# Fitting a nanobody to 50S ribosomal protein L19

The site on 50S ribosomal protein L19 posed a problem of mixed chemistry. Its strands and loops set valines and a leucine among threonines, glutamates and exposed peptide groups. Covering nonpolar side chains is generally favorable, but a polar neighbor that loses its water in the process needs a new partner.

Target sequence, possibly one domain of the protein: MAKRGHIHDFTGQEIREGDTLVYAARRGNSVRMVEAVVLRTYTENYKGRVLPMLKVKPTGNESGWVKRATFRVETVAAEHVAVTVPAEVPAGV

Starting nanobody: EVQLVESGGGVVQPGGSLRLSCAASGFSLSNASIYWYRQAAGIERELIASIALTGFKFYVDSVKGRFTISRDNSENTMYLQMNSLRAEDTGLYYCAARRIVDGIVLHYWGQGTLVTVSS

The two are predicted to dock like this:
């Protein structure tokens, strides 16, 4: 299946299904860094703007002192993530 | 010395099954994220399945329902069970592992094992 070349993280790295990434999640008045796997990519149209969005599943690896017991699929904006393990590695290696 | 060594590749007919193994030495898989990638000739190496630290399993759509990733921590080995194989599954299959130790990210790759699906 040909990849879609239109959705990137804030650093300019393409985002594909299966990528591992990190994002910042708000928890009350604090922030956690959360590792997750990309399940789906899509776009939303909000007030005439195209917003690249992701459905992600947290891996359980996250910052903070108190660990969560359960993890659910989350919706995050592509501009708020950084890819750490790409699902596709260039053939020339 | 740290190594990941794949085995179990071979030639199989369409519709057949193979089980790939990946034995780790020099570190424990129990604290690693684990992955299987495949690479067909002339294209990029692509992820096909993974297990996160929590045990969450991910499969790409092209293999979902046909492939099963697993690990056996007592044998320090990860597996990929491949059923209902198709010609497009032909390629070099690599295992990989990722650990974070004291803030350092460690990535390990196997050498690859060849799977050929042909009549």

All structures and changes in binding described here were computed, not measured. Residues are numbered sequentially along each chain, not by an antibody scheme. Each step was built on and compared with the best design so far, called the reference.

## Step 1: F58Y+D102G

If F58Y+D102G were tested, it should come out ahead of the starting design. The start could not be placed reliably on the target, whereas the variant settled with Tyr58 of CDR2 against target Gly18, Val37 and Leu39, a nonpolar patch suited to a ring. Gly102 in CDR3 made no lasting contact. Phenylalanine also offers a ring, so the gain could have come from the added hydroxyl, a changed CDR3, or both. The variant became the reference.

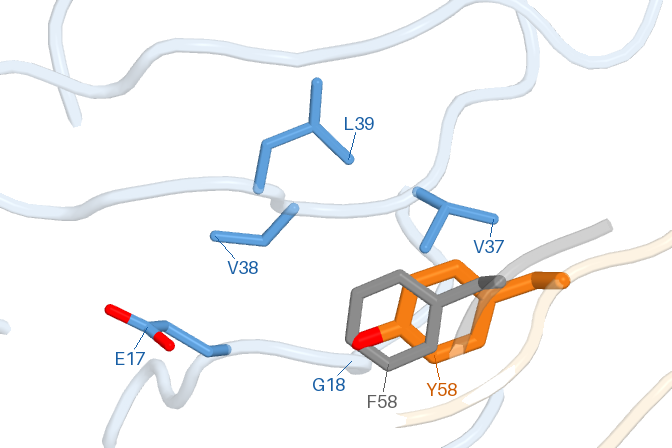
F58Y near target Gly18, Val37 and Leu39, with the old side chain gray, the new one orange and target residues blue. Only one of the repeated predictions is pictured each time, with dashes for its possible hydrogen bonds; the text goes by what most predictions agree on, which may be fewer bonds.

## Step 2: S28T+T54N+Y58E+R98L

With S28T+T54N+Y58E+R98L introduced, the predicted verdict for binding was severe impairment. No dependable pose remained. In the reference, binder Thr54 had hydrogen-bonded to the backbone of target Thr59, binder Arg98 had leaned on target Val85, and binder Ser28 had been unengaged. I suspect Y58E most, since it exchanged a ring on a nonpolar patch for a carboxylate.

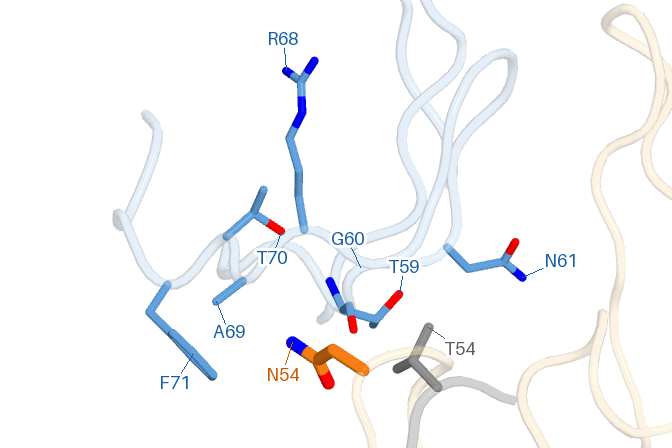
T54N beside target Thr59, Gly60, Asn61 and Phe71.

## Step 3: T54N+V101I+I104R+H107F

In the T54N+V101I+I104R+H107F variant, predicted recognition of the target was poorer. The pose became uncertain, although among the replaced binder residues only Thr54 had made steady contact. The contacts did not identify a culprit.

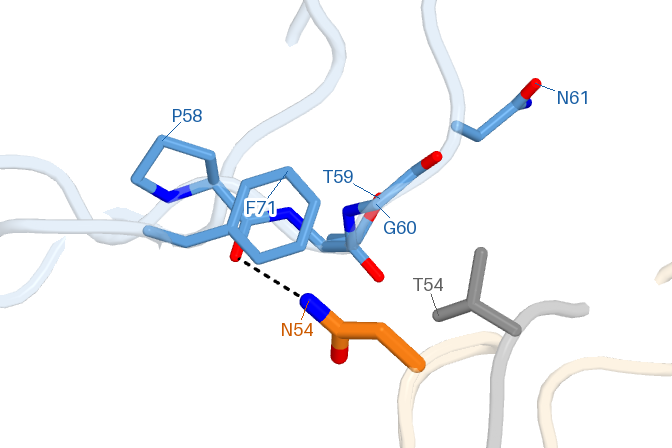
T54N with target Pro58 through Asn61 and Phe71.

## Step 4: S28T+Y58E+R98I+V101L

If tested, S28T+Y58E+R98I+V101L should fall far behind the reference. Again the nanobody had no settled placement. Its Ser28 and Val101 had no steady contacts to lose, so the likelier causes were taking its Tyr58 off target Val37 and Leu39 or its Arg98 off target Val85.

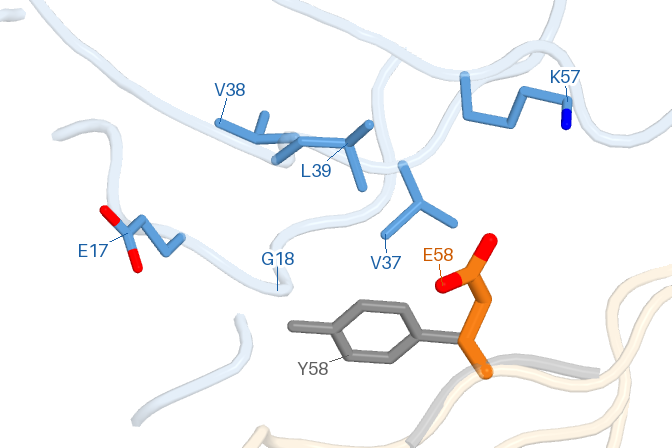
Y58E laid onto the earlier design's pose, near target Gly18, Val37 and Leu39.

## Step 5: N31T+T54N+R99Q

For N31T+T54N+R99Q, the computed verdict was essentially no change. Binder Asn54 hydrogen-bonded to the backbone of target Pro58 and Thr59, paired its own backbone with that of Thr59, and touched target Phe71 in place of Asn61. Binder Phe56 shifted from target Thr59 to Leu39, and binder Arg98 gained a salt bridge to target Glu35. The other swapped positions stayed unengaged. The new polar bonds brought no net gain, perhaps because they only repaid the cost of displacing water, and the reference stood.

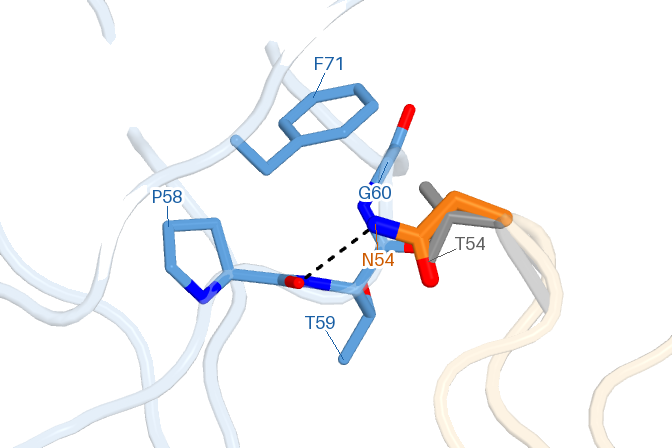
T54N near target Pro58, Thr59, Gly60 and Phe71, with the old binder laid onto the new pose.

## Step 6: T54N+R98F+H107F

In the T54N+R98F+H107F variant, modelled recognition was better. Binder Asn54 made the same backbone bonds as in step 5. In CDR3, Phe98 covered target Thr84 as well as Val85, and Phe107 reached Val85 where histidine had made no steady contact. Binder Tyr35 gained a hydrogen bond to target Thr20, binder Phe56 again moved to target Leu39, and binder Arg45 lost its packing against target Val89.

Since T54N had brought no evident gain in step 5, nonpolar cover for target Val85 seemed the likeliest explanation, though no swap was isolated. All three were carried forward.

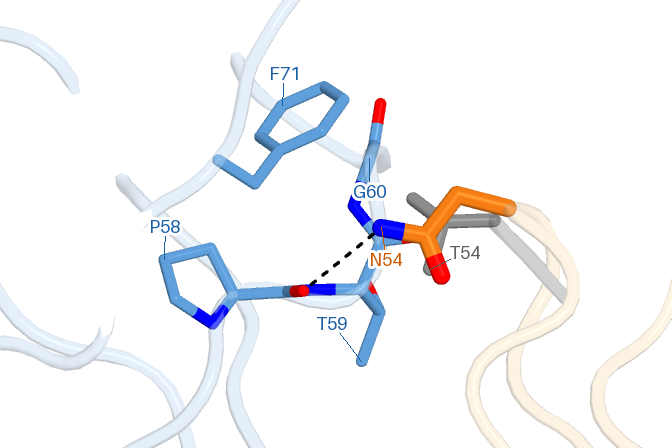
T54N against target Pro58, Thr59, Gly60 and Phe71, with the old binder superposed on the new pose.

## Step 7: S33H+A52S

Put to the test, S33H+A52S should trail the reference by a wide margin. Binder Ser33 had only grazed target Glu35, and binder Ala52 had rested on target Thr59; the variant had no reliable pose. Histidine may have been too bulky, or the new hydroxyl may have lacked a partner.

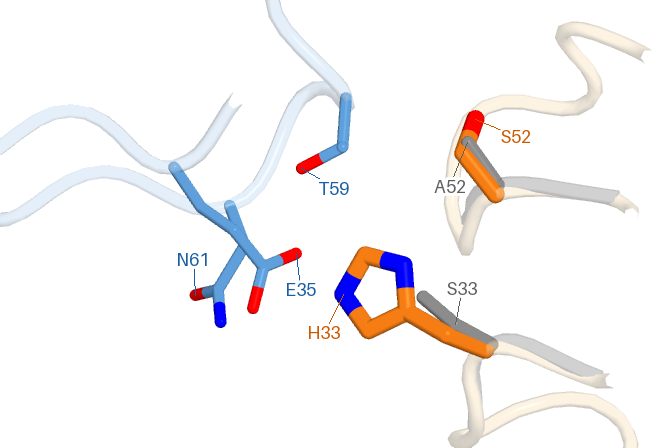
S33H+A52S laid onto the earlier pose, near target Glu35, Thr59 and Asn61.

## Step 8: N54S+F98H

With N54S+F98H, the expected verdict was impairment. Binder Ser54 kept the bonds to target Thr59 but lost the one to Pro58, along with packing on Thr59 and Gly60. Binder His98 touched target Val85 but no longer Thr84. Shorter reach at one position and greater polarity at the other plausibly contributed.

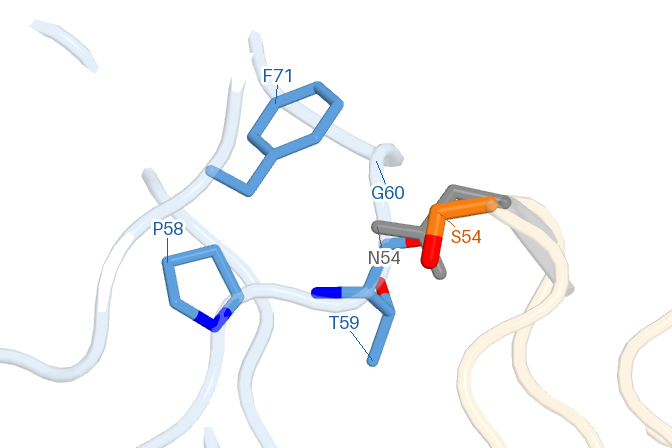
N54S beside target Pro58, Thr59, Gly60 and Phe71.

## Step 9: S33N+Y35R+A52D+Y58T

In the S33N+Y35R+A52D+Y58T variant, predicted recognition was much poorer. No pose held up. Charges had replaced binder Tyr35, which had met target Thr20 and Val85, and binder Ala52, which had met target Thr59. The ring over target Val37 was also gone and binder position 33 had grown, leaving several possible causes.

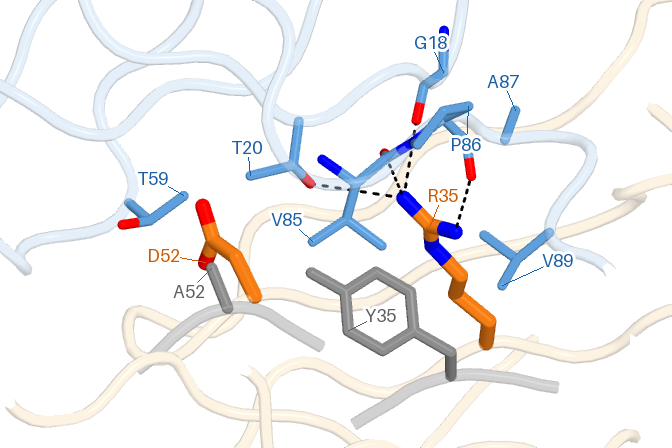
Y35R+A52D with target Thr20, Thr59 and Val85 among the surrounding residues.

## Step 10: Y35I+A52Y+N54K+F98M

If Y35I+A52Y+N54K+F98M were tested, it should finish behind the reference. Binder Tyr52 spread across target Thr20, Glu35, Val37 and Thr59 and hydrogen-bonded to Thr20, a bond that binder Ile35 could no longer make. Binder Lys54 lay against target Gly60 and Asn61 without the backbone bonds, and binder Met98 kept only target Val85. Framework packing on target Gly18 and Ala87 was also lost, suggesting that the new ring gained its contacts at the expense of the wider fit.

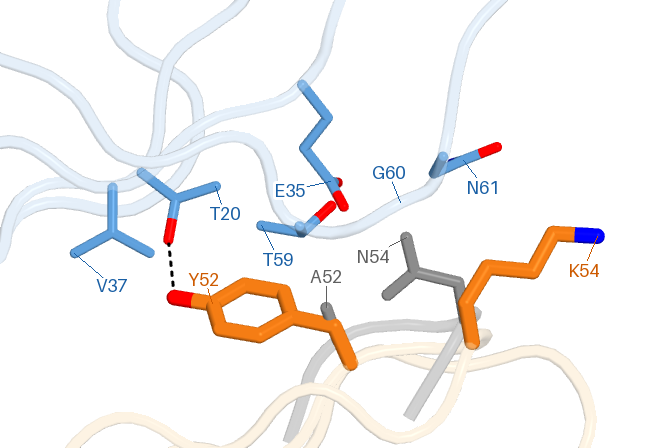
N54K+A52Y near target Thr20, Glu35, Val37 and Thr59 through Asn61, with the old binder laid onto the new pose.

## Step 11: R99H+I100Q

With R99H+I100Q introduced, the predicted verdict was no real change. Binder position 99 stayed out of the interface, and binder Gln100 merely brushed target Asn61, where isoleucine had made no steady contact. Neither swap was kept.

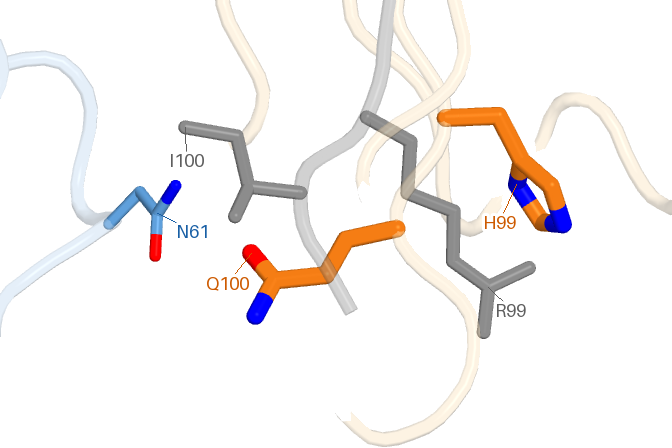
I100Q+R99H near target Asn61, with the old binder laid onto the new pose.

## Step 12: N54P+F56Y+Y58K

In the N54P+F56Y+Y58K variant, computed recognition was far poorer. The nanobody could not be placed with confidence. Proline has neither a side-chain amide nor a backbone NH to offer target Pro58 and Thr59, and lysine brought charge to the position over target Val37. Either could explain the loss, as might the hydroxyl added to binder Phe56, which had lain against target Leu39 and Lys57.

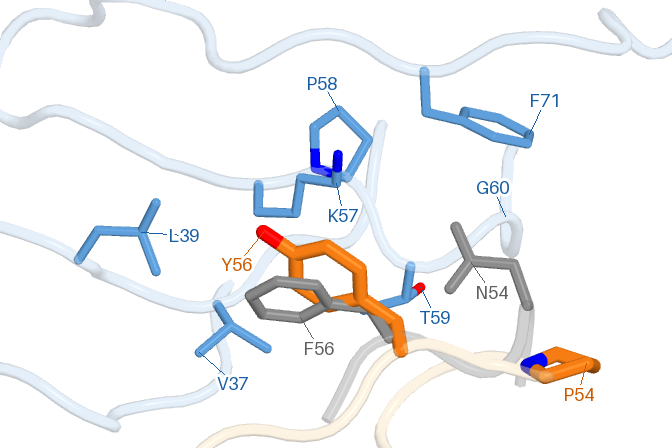
N54P+F56Y laid onto the earlier pose, near target Leu39, Lys57, Pro58 and Thr59.

## Step 13: S28T+I34V

If tested, S28T+I34V should come out about level with the reference. Neither CDR1 position engaged the target before or after these conservative swaps, and the reference was retained.

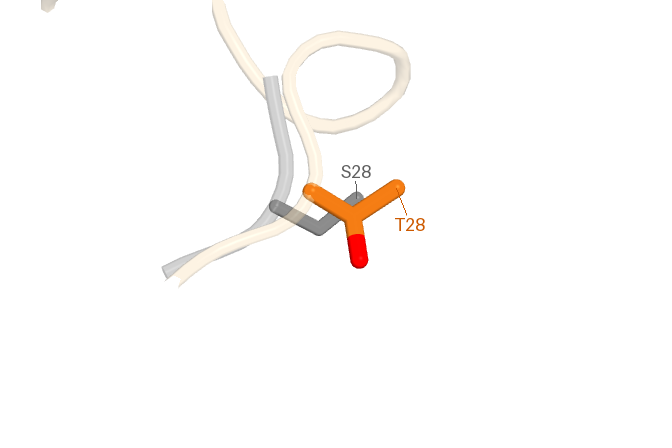
S28T, with no target residue close enough to be drawn.

## Step 14: N54T+F98Y

For N54T+F98Y, the modelled verdict was severe impairment. Binder Thr54 kept the bonds to target Thr59 but lost Pro58 and Gly60. Binder Tyr98 stayed on target Val85 and exchanged Thr84 for Glu35, with no hydrogen bond to the target for its hydroxyl. That may have been costly, but these modest changes did not fully explain so large a drop.

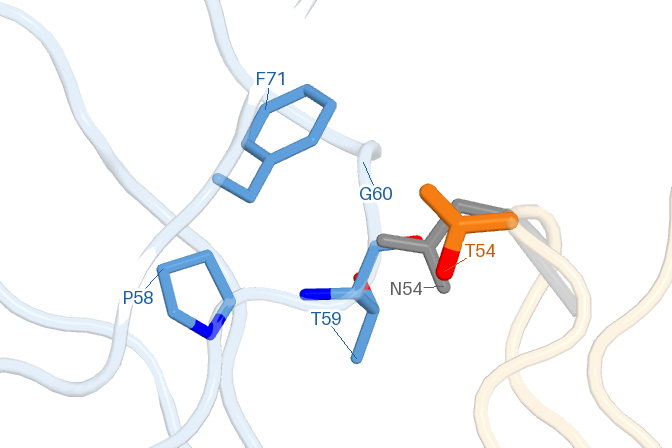
N54T beside target Pro58, Thr59, Gly60 and Phe71.

## Step 15: S33P+Y35R+N54G+F98H

In the S33P+Y35R+N54G+F98H variant, recognition was predicted to be much poorer. No convincing pose emerged. The binder side chains that had bonded to target Thr20 and Pro58 were gone, the ring on target Val85 was more polar, and proline may have distorted CDR1.

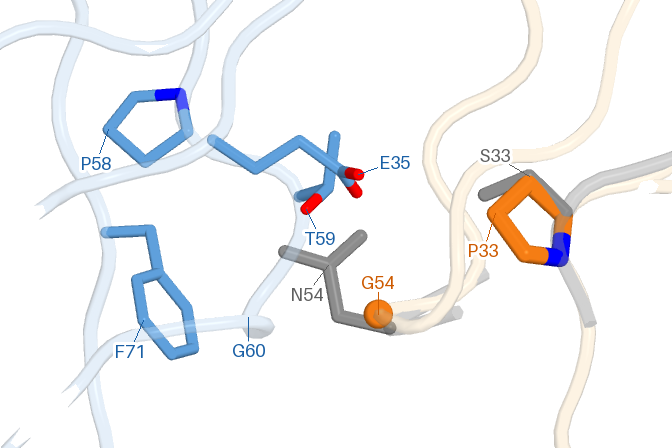
N54G+S33P laid onto the earlier pose, near target Glu35, Pro58, Thr59 and Phe71.

## Step 16: I34V+F98L+I100Q+V105L

If I34V+F98L+I100Q+V105L were tested, it should come out ahead of the reference. Binder Leu98 held target Val85 but released Thr84, which binder Leu105 now reached as the shorter valine had not. Binder Gln100 hydrogen-bonded to target Asn61, while binder Val34 made no steady contact.

I34V and I100Q had each appeared in a neutral step, which hinted that sharing the patch between the leucines helped. The glutamine's bond was also new, however, so the credit could not be divided. All four swaps entered the reference.

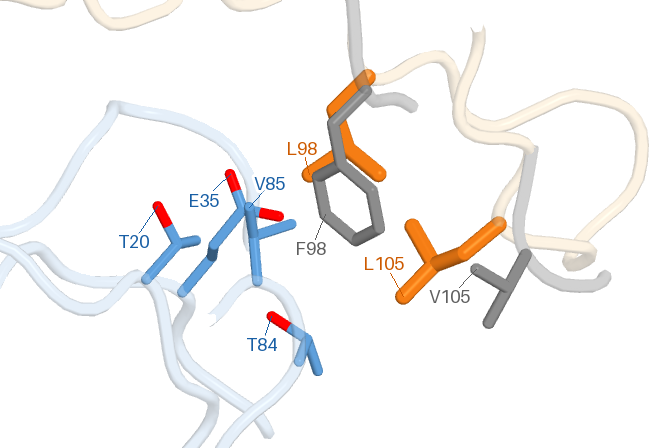
F98L+V105L near target Thr20, Glu35, Thr84 and Val85.

## Step 17: S33T+Q100T+L105K+F107P

With S33T+Q100T+L105K+F107P, the predicted verdict was heavy impairment. The pose was no longer well defined. The swaps replaced the nonpolar partners of target Thr84 and Val85 with lysine and proline, shortened the side chain that had reached target Asn61, and added a branch near target Glu35. Any of these could have contributed.

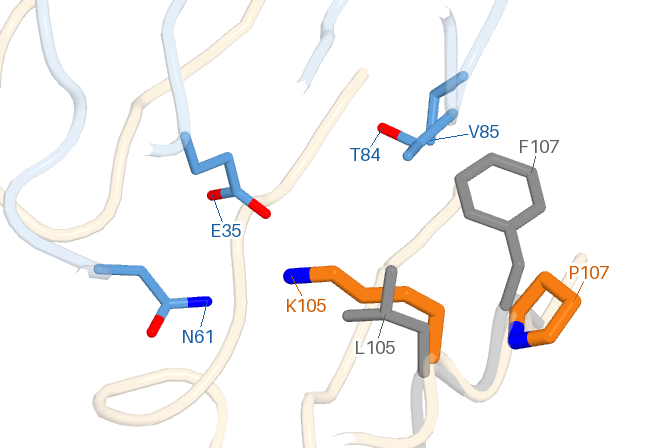
L105K+F107P laid onto the earlier pose, with target Glu35, Asn61, Thr84 and Val85.

## Step 18: Y35L+F56I

In the Y35L+F56I variant, modelled recognition was far poorer. No reliable placement survived. Binder Tyr35 had bonded to target Thr20 and touched Val85, while binder Phe56 had covered target Leu39 and Lys57. Both replacements were hydrophobic, so ring shape, reach or the tyrosine hydroxyl apparently mattered.

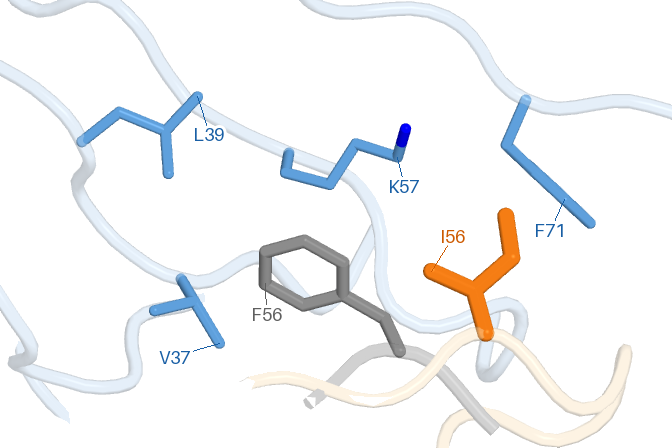
F56I laid onto the earlier pose, near target Val37, Leu39, Lys57 and Phe71.

## Step 19: N31D+L98Y+Q100R+L105P

If tested, N31D+L98Y+Q100R+L105P should fall behind the reference. Binder Arg100 only skimmed target Glu35 and Asn61, losing the glutamine's hydrogen bond, and binder Pro105 lost target Thr84. Binder Tyr98 still touched target Val85, and binder Asp31 stayed unengaged. The lost CDR3 contacts were a reasonable explanation, and the swaps were not kept.

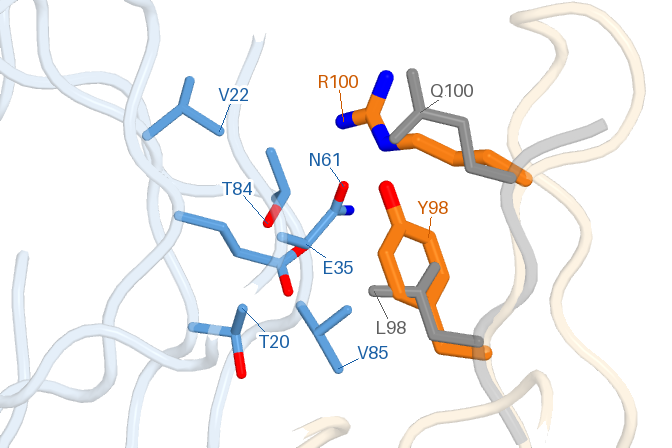
L98Y+Q100R near target Glu35, Asn61, Thr84 and Val85.

## The final design: I34V+T54N+F58Y+R98L+I100Q+D102G+V105L+H107F

The best design came from step 16 and included the swaps retained from steps 1 and 6. It was predicted to bind far better than the start, with moderate confidence in the modelled interface.

Final nanobody: EVQLVESGGGVVQPGGSLRLSCAASGFSLSNASVYWYRQAAGIERELIASIALNGFKYYVDSVKGRFTISRDNSENTMYLQMNSLRAEDTGLYYCAALRQVGGILLFYWGQGTLVTVSS

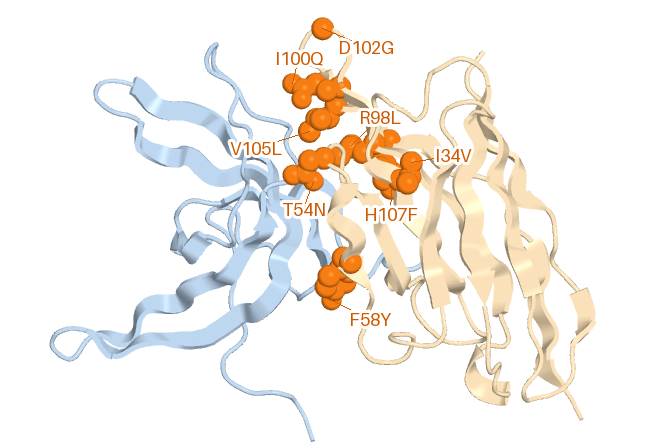
The whole final complex, with the target pale blue, the binder pale orange and side chains that differ from the start as orange spheres.

## What this target wants from a binder

The predictions favored aromatic rings over the target's strands: binder Tyr58 on target Gly18, Val37 and Leu39, binder Phe56 on target Leu39 and Lys57, and binder Tyr35 between target Thr20 and Val85. Around target Thr84 and Val85 they favored nonpolar cover, supplied by binder Leu98, Leu105 and Phe107. The target's loop was best matched by neutral amides, with binder Asn54 on the backbone of target Pro58 and Thr59 and binder Gln100 on target Asn61. Framework Tyr37, Glu44, Arg45, Leu47 and Trp109 met the target stretch from Pro86 to Pro90, but were never varied.

The predictions disfavored designs that replaced those rings with charged or aliphatic side chains, altered the small binder residues Ser33 and Ala52, gave up Asn54, or put histidine or tyrosine at binder position 98. Because swaps always came in groups, each preference is an inference. Taken together, they favored a binder that covered the nonpolar patches, gave the neighboring polar groups uncharged partners, and stayed small at positions 33 and 52.